Side-chain changes in a minibinder against a YgjP-like metallopeptidase domain

This site asks a binder to cover exposed leucine, proline and tryptophan side chains while accommodating the basic residues and backbone groups among them, which are costly to strip of water without a new partner. The target is the YgjP-like metallopeptidase domain-containing protein from Candidatus Saganbacteria bacterium CG08_land_8_20_14_0_20_45_16, and the binder is a helical miniprotein of 63 residues. All structures and outcomes here are computed, and none has been checked by experiment.

Target sequence: MFFGSHLNLLPCGGEHYSSYFKTPLLRMTRKQAKQLIPQRVEHYAKLYNINYNKIKITSAKKRWGSCSARGNLNFSWRLVLTPPEIIDYVVIHELCHVVHHNHSKRFWALVAQICPNYKACRKWLRKSA

Starting design: DAEEELEFVRRMLKRQLRMYDEAPEPLLPNEEREVARKQSYLVRAEADLVEVRAEKRRRRGAQ

On the binder's first helix, Glu4 and Glu5 form salt bridges with target Lys61 and Arg30, respectively. Binder Phe8, Val9 and Met12 gather around target Leu81, and binder Arg15 and Gln16 hydrogen-bond to the target backbone. From the second helix, Tyr41 and Arg44 lie against target Leu25. Each variant is made from and compared with the working design, initially this sequence, and its changes are carried forward only if it improves on that design. Changes always refer to binder residues.

The Ala2Val/Arg15Asp/Glu55Asp variant's affinity is estimated to be lower than that of the working design. Binder Arg15 hydrogen-bonds to the backbone of target Trp124 and lies along Trp124, Lys127 and Ser128, whereas the short aspartate finds no lasting contact. Binder Val2 now meets target Thr23, and binder Asp55 gains a salt bridge with target Lys22. The loss at position 15 may outweigh these gains, though the changes are not separated.

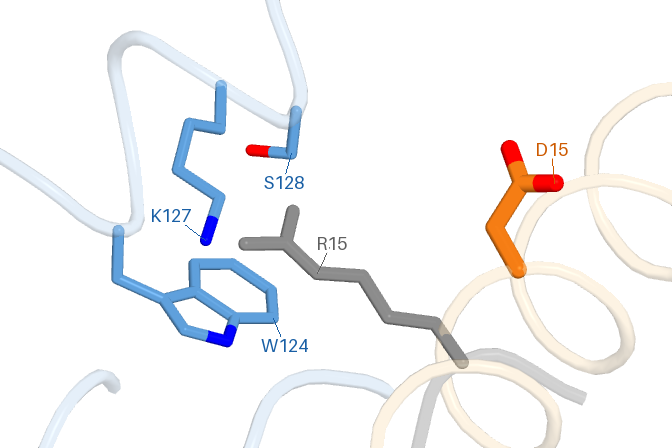
Arg15Asp beside target Trp124, Lys127 and Ser128, with the old side chain gray, the new one orange and target residues blue. The close-ups each come from a single predicted structure, whose polar contacts are dashed; a bond that most other predictions lack is treated as absent in the text.

With Met12Ala/Arg15Trp/Ala45Trp, the predicted interaction suffers greatly. The binder can no longer be placed reliably, so its new contacts are unknown. Alanine would give up much of binder Met12's nonpolar surface against target Leu81, Thr82 and Trp124, but either bulky tryptophan could also be responsible.

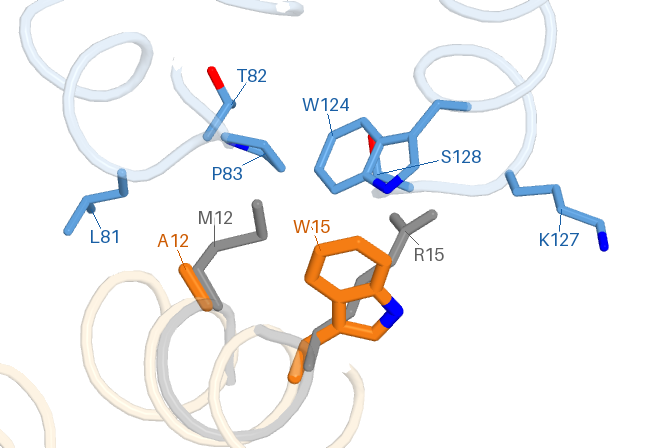
Arg15Trp and Met12Ala, laid onto the earlier design's pose, near target Leu81, Thr82, Trp124 and Lys127.

According to the prediction, Glu5Tyr/Leu6Gln/Tyr41Trp makes the binder far worse at holding the target. No dependable binding arrangement emerges. The changes remove the charge facing target Arg30, put a polar group by target Leu26 and enlarge the ring over target Leu25 and Met28, so this variant alone cannot identify the cause.

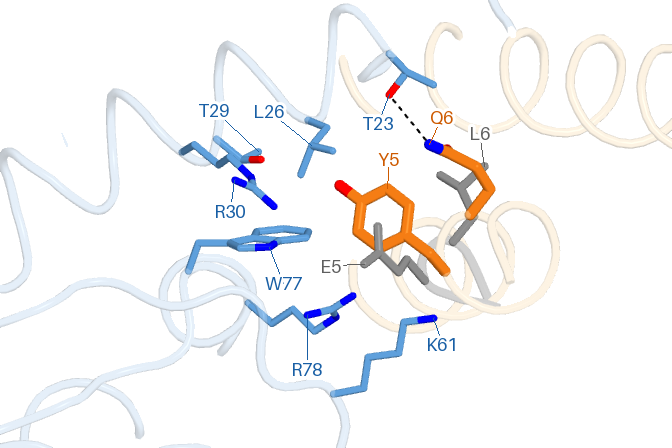
Glu5Tyr and Leu6Gln near target Leu26, Arg30, Trp77 and Arg78.

Under Gln16Asn, interaction with the target is expected to be disfavoured. The shorter amide keeps the hydrogen bond to the backbone of target Leu81 and the contact with Pro83, but no longer reaches Thr82. That lost packing is a plausible cost.

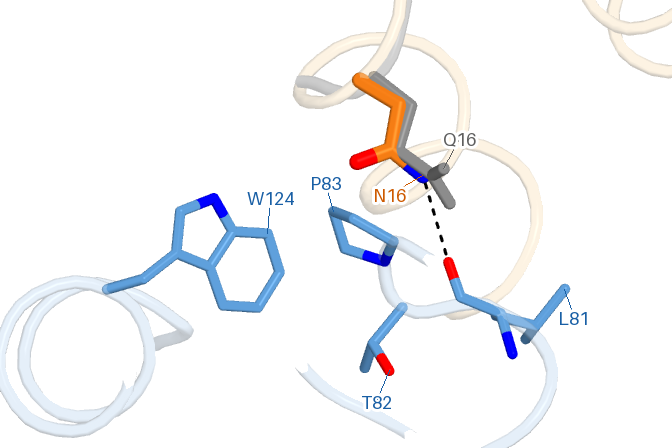
Gln16Asn beside target Leu81, Thr82, Pro83 and Trp124.

The Arg15Gly variant's estimated affinity falls below that of the working design. Glycine keeps none of arginine's contacts with target Trp124, Lys127 and Ser128. The binder also shifts, with its Phe8 leaving target Trp64 and its Met19 leaving target Pro83. A long side chain here seems to help seat the helix, and glycine's flexibility may add to the penalty.

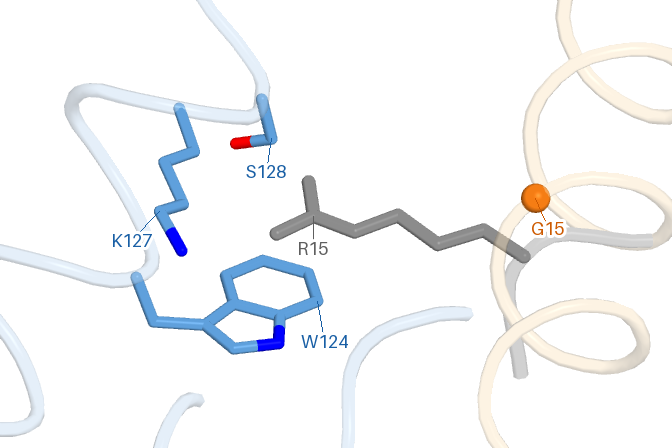
Arg15Gly beside target Trp124, Lys127 and Ser128.

The modelled interaction between the target and the Glu4Met/Glu5Pro/Arg15Phe variant suffers severely, and the binder's placement becomes uncertain. The acids that pair with target Lys61 and Arg30 are gone, phenylalanine's side chain cannot donate a hydrogen bond, and proline may distort the helix. Any of these could contribute.

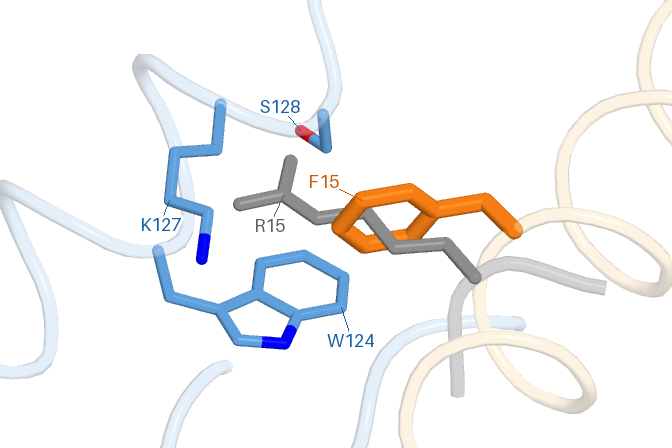
Arg15Phe beside target Trp124, Lys127 and Ser128.

Glu5Tyr alone is predicted to make the binder much worse at holding the target. Glutamate rests against target Leu26 and Trp77 while pairing with Arg30, and with tyrosine no reliable complex is found. This change is thus enough to account for the earlier Glu5Tyr/Leu6Gln/Tyr41Trp result, leaving its companions unjudged.

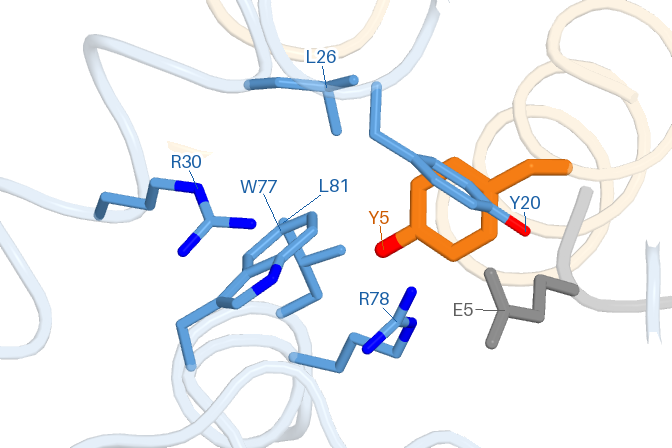
Glu5Tyr among target Leu26, Arg30, Trp77 and Arg78.

Under Glu5Phe, binding is expected to be strongly disfavoured. Again the binder has no well-defined position. Tyrosine's hydroxyl is therefore unlikely to be the trouble, which points to the ring's bulk, the missing charge or both.

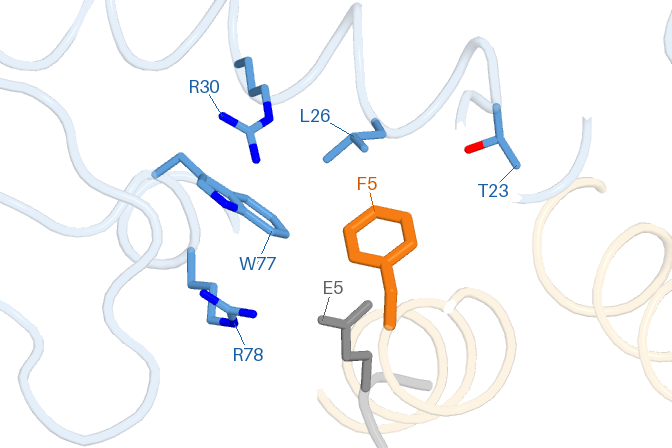
Glu5Phe among target Leu26, Arg30, Trp77 and Arg78.

The Glu5Asp variant's affinity is estimated to be higher than that of the working design. Aspartate keeps the contacts with target Leu26, Trp77 and Arg30 and adds a salt bridge to Arg78, although binder Met19 loses touch with target Pro83. The shorter side chain appears to hold its carboxylate where the arginines can share it. Asp5 enters the working design.

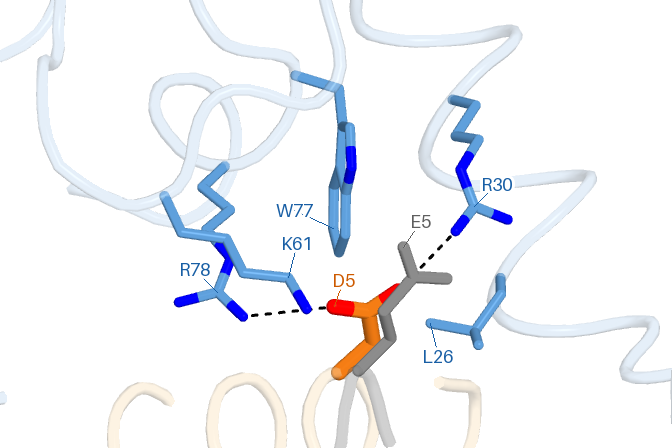
Glu5Asp among target Leu26, Arg30, Lys61, Trp77 and Arg78.

With Met12Ile, the predicted interaction benefits. In the working design the methionine touches target Leu81, Trp124 and Ala129, and isoleucine keeps only Leu81 and Trp124. Elsewhere, binder Tyr41 gains contact with target Leu81, and binder Glu55 with target Tyr20. The stiffer, branched side chain may let the whole binder settle more closely. Ile12 is carried forward.

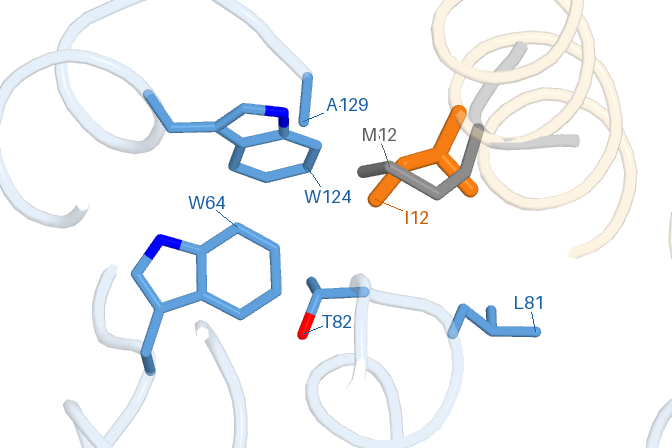
Met12Ile near target Trp64, Leu81, Thr82, Trp124 and Ala129.

According to the prediction, Glu4Arg/Arg11Asp/Arg44Thr leaves the binder far less able to hold the target. Position 4 loses its salt bridge with target Lys61 and now carries a like charge. Position 11 loses a glancing contact with target Ala129, and threonine at 44 only grazes target Leu25, where arginine covers Leu25 and Met28. Binder Tyr41 also loses its hydrogen bond to target Thr29 and its contact with Leu81. The cost cannot be assigned to any single change.

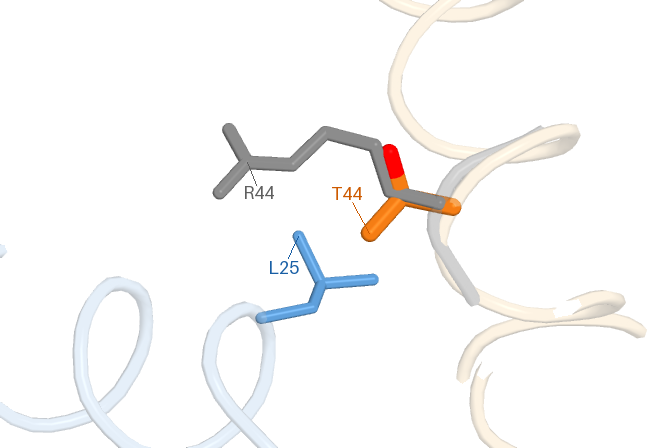
Arg44Thr beside target Leu25, with the old binder laid onto the new pose.

Under Arg44Gln, interaction is predicted to be disfavoured. Glutamine still meets target Leu25 but not Met28, and binder Tyr41 again parts from target Thr29 and Leu81. Arginine makes no salt bridge here, so its value may lie in its reach.

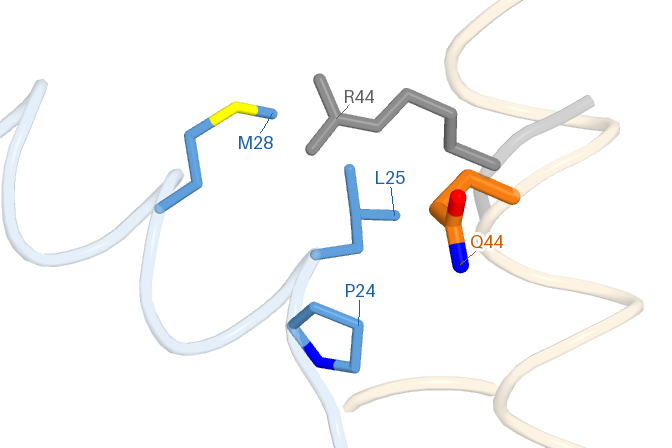
Arg44Gln beside target Pro24, Leu25 and Met28.

The Asp5Val variant's estimated affinity is far below that of the working design, and no trustworthy complex is obtained. Valine is close to aspartate in size but cannot pair with target Arg30 or Arg78. Taken with the aromatic replacements, this suggests that position 5 needs the negative charge and that a small side chain is not enough.

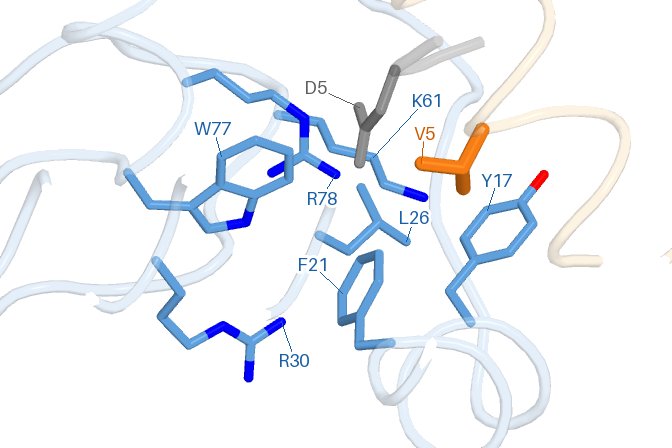
Asp5Val among target Leu26, Arg30, Trp77 and Arg78.

The computed interaction between the target and the Tyr41Asp variant suffers. Tyrosine spans target Leu25, Met28 and Leu81 and hydrogen-bonds to Thr29 and Gln32, while aspartate retains only Leu25. A small charged group seems a poor cover for this broad, mostly nonpolar patch.

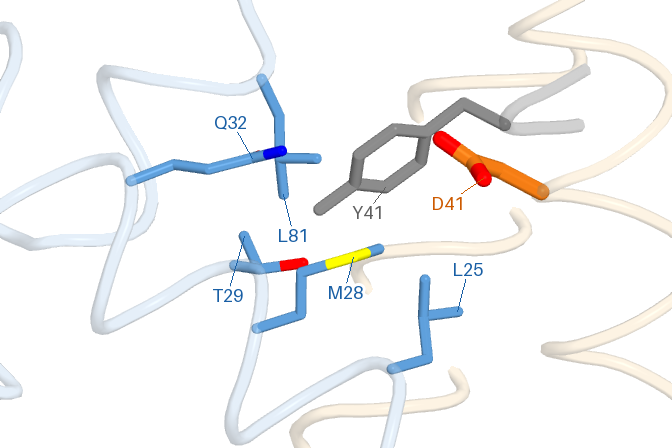
Tyr41Asp near target Leu25, Met28, Thr29, Gln32 and Leu81.

Arg15Lys/Gln16Asn/Tyr41Trp is predicted to make the binder better at holding the target. Lysine preserves arginine's hydrogen bonds to the backbone of target Trp124 and Lys127 and adds contact with Ala129. Asparagine keeps its bond to the target Leu81 backbone and its contact with Pro83, but leaves Trp124. Tryptophan gives up tyrosine's hydrogen bonds and spreads across target Leu25, Met28, Thr29, Val80 and Leu81. Binder Leu13, Met19 and Glu34 also gain contacts with target Leu81, Pro83 and Pro84, respectively. The larger ring is an attractive explanation, especially as Gln16Asn alone is unfavourable in the starting design, but no variant isolates it. All three changes join the working design.

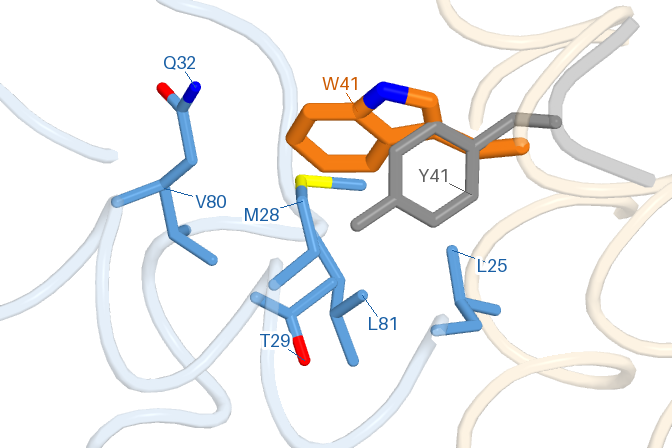
Tyr41Trp near target Leu25, Met28, Thr29, Gln32, Val80 and Leu81.

Under Asn30Ser, interaction is expected to be essentially unaffected. Neither side chain makes lasting contact with the target from this position on the second helix, and the working design keeps Asn30.

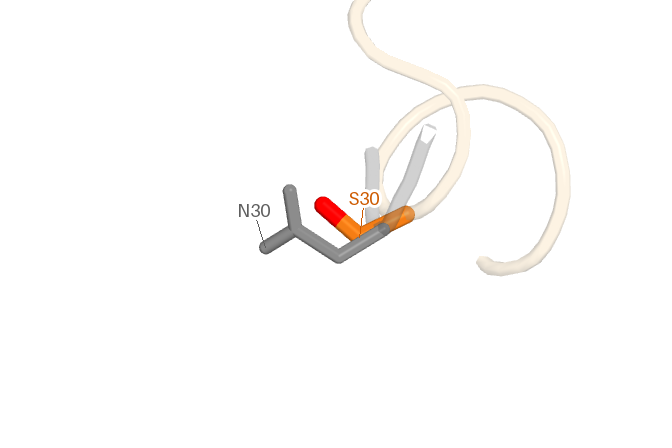
Asn30Ser, with no target residue close enough to be drawn.

The Glu34Ser variant's affinity is estimated to be lower than that of the working design. Both side chains touch target Pro84, while binder Trp41 exchanges contact with target Met28 for Gln32. These small differences do not clearly explain the decline.

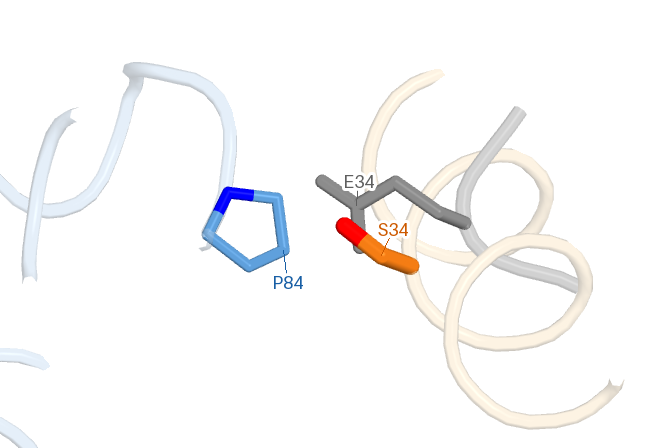
Glu34Ser beside target Pro84.

When Arg44Gln is made in the current working design, the predicted interaction is about the same. Arginine now touches only target Leu25, and glutamine does likewise. The earlier penalty may have depended on contacts, such as arginine's with target Met28, that are no longer there to lose. Arg44 stays.

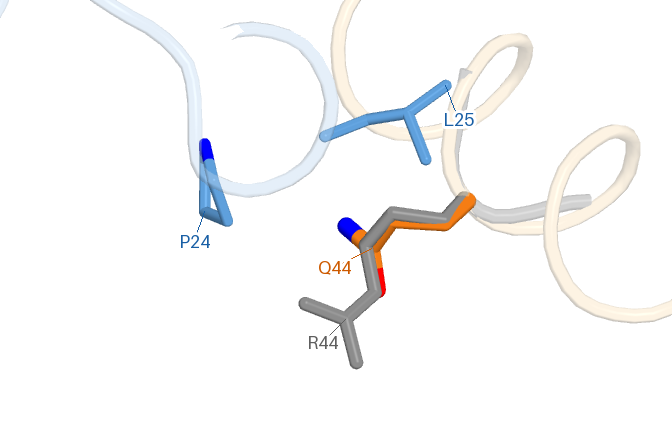
Arg44Gln beside target Pro24 and Leu25.

According to the prediction, Val9Ala makes the binder neither noticeably better nor worse at holding the target. Alanine keeps target Leu81 but loses Trp77. New contacts from binder Leu6, Ile12 and Arg44 to target Leu25, Thr82 and Pro24, respectively, may compensate. Val9 stays.

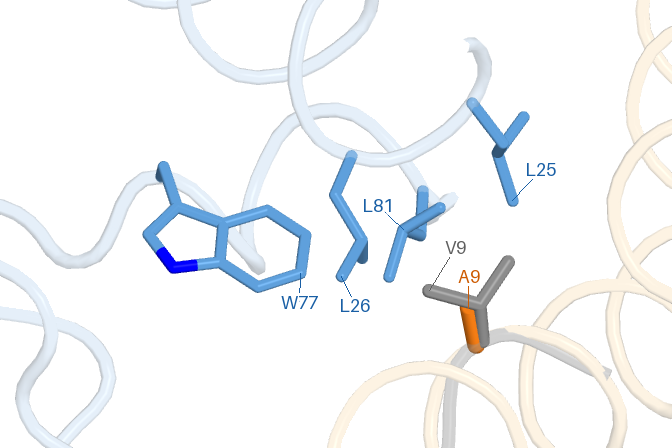
Val9Ala near target Leu25, Leu26, Trp77 and Leu81.

The best design overall carries Glu5Asp/Met12Ile/Arg15Lys/Gln16Asn/Tyr41Trp. Its interface is modelled with confidence, and its predicted binding is far better than that of the starting design.

Final design: DAEEDLEFVRRILKKNLRMYDEAPEPLLPNEEREVARKQSWLVRAEADLVEVRAEKRRRRGAQ

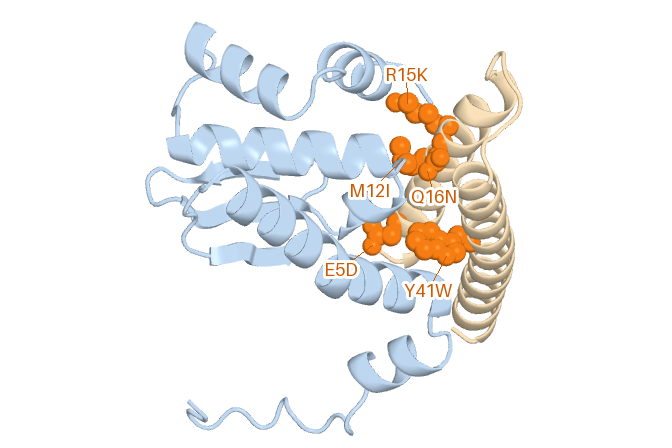
The whole final complex, with the target pale blue, the binder pale orange and the side chains that differ from the start as orange spheres.

Against this target, the predictions most clearly favour an acid at binder position 5, preferably aspartate, paired with target Arg30 and Arg78. They also favour nonpolar cover around target Leu81, with isoleucine at binder position 12 and a large aromatic at 41 extending over target Leu25 and Met28. Binder Phe8 and Leu13 share that surface but are untested. Position 15 appears to need a long, basic hydrogen-bond donor for the backbone of target Trp124 and Lys127, while an amide at 16 meets the backbone of target Leu81. The advantage of binder Lys15, Asn16 and Trp41 is supported only as a set.

Around this core, the predictions favour keeping binder Glu34 and, on weaker evidence, Glu4 opposite target Lys61. The final design tolerates alanine at 9, serine at 30 or glutamine at 44, although the effect at 44 depends on the rest of the binder. The changes they argue against are an aromatic or aliphatic residue at 5, removal of the long side chain at 15, and a small acid in place of the ring at 41.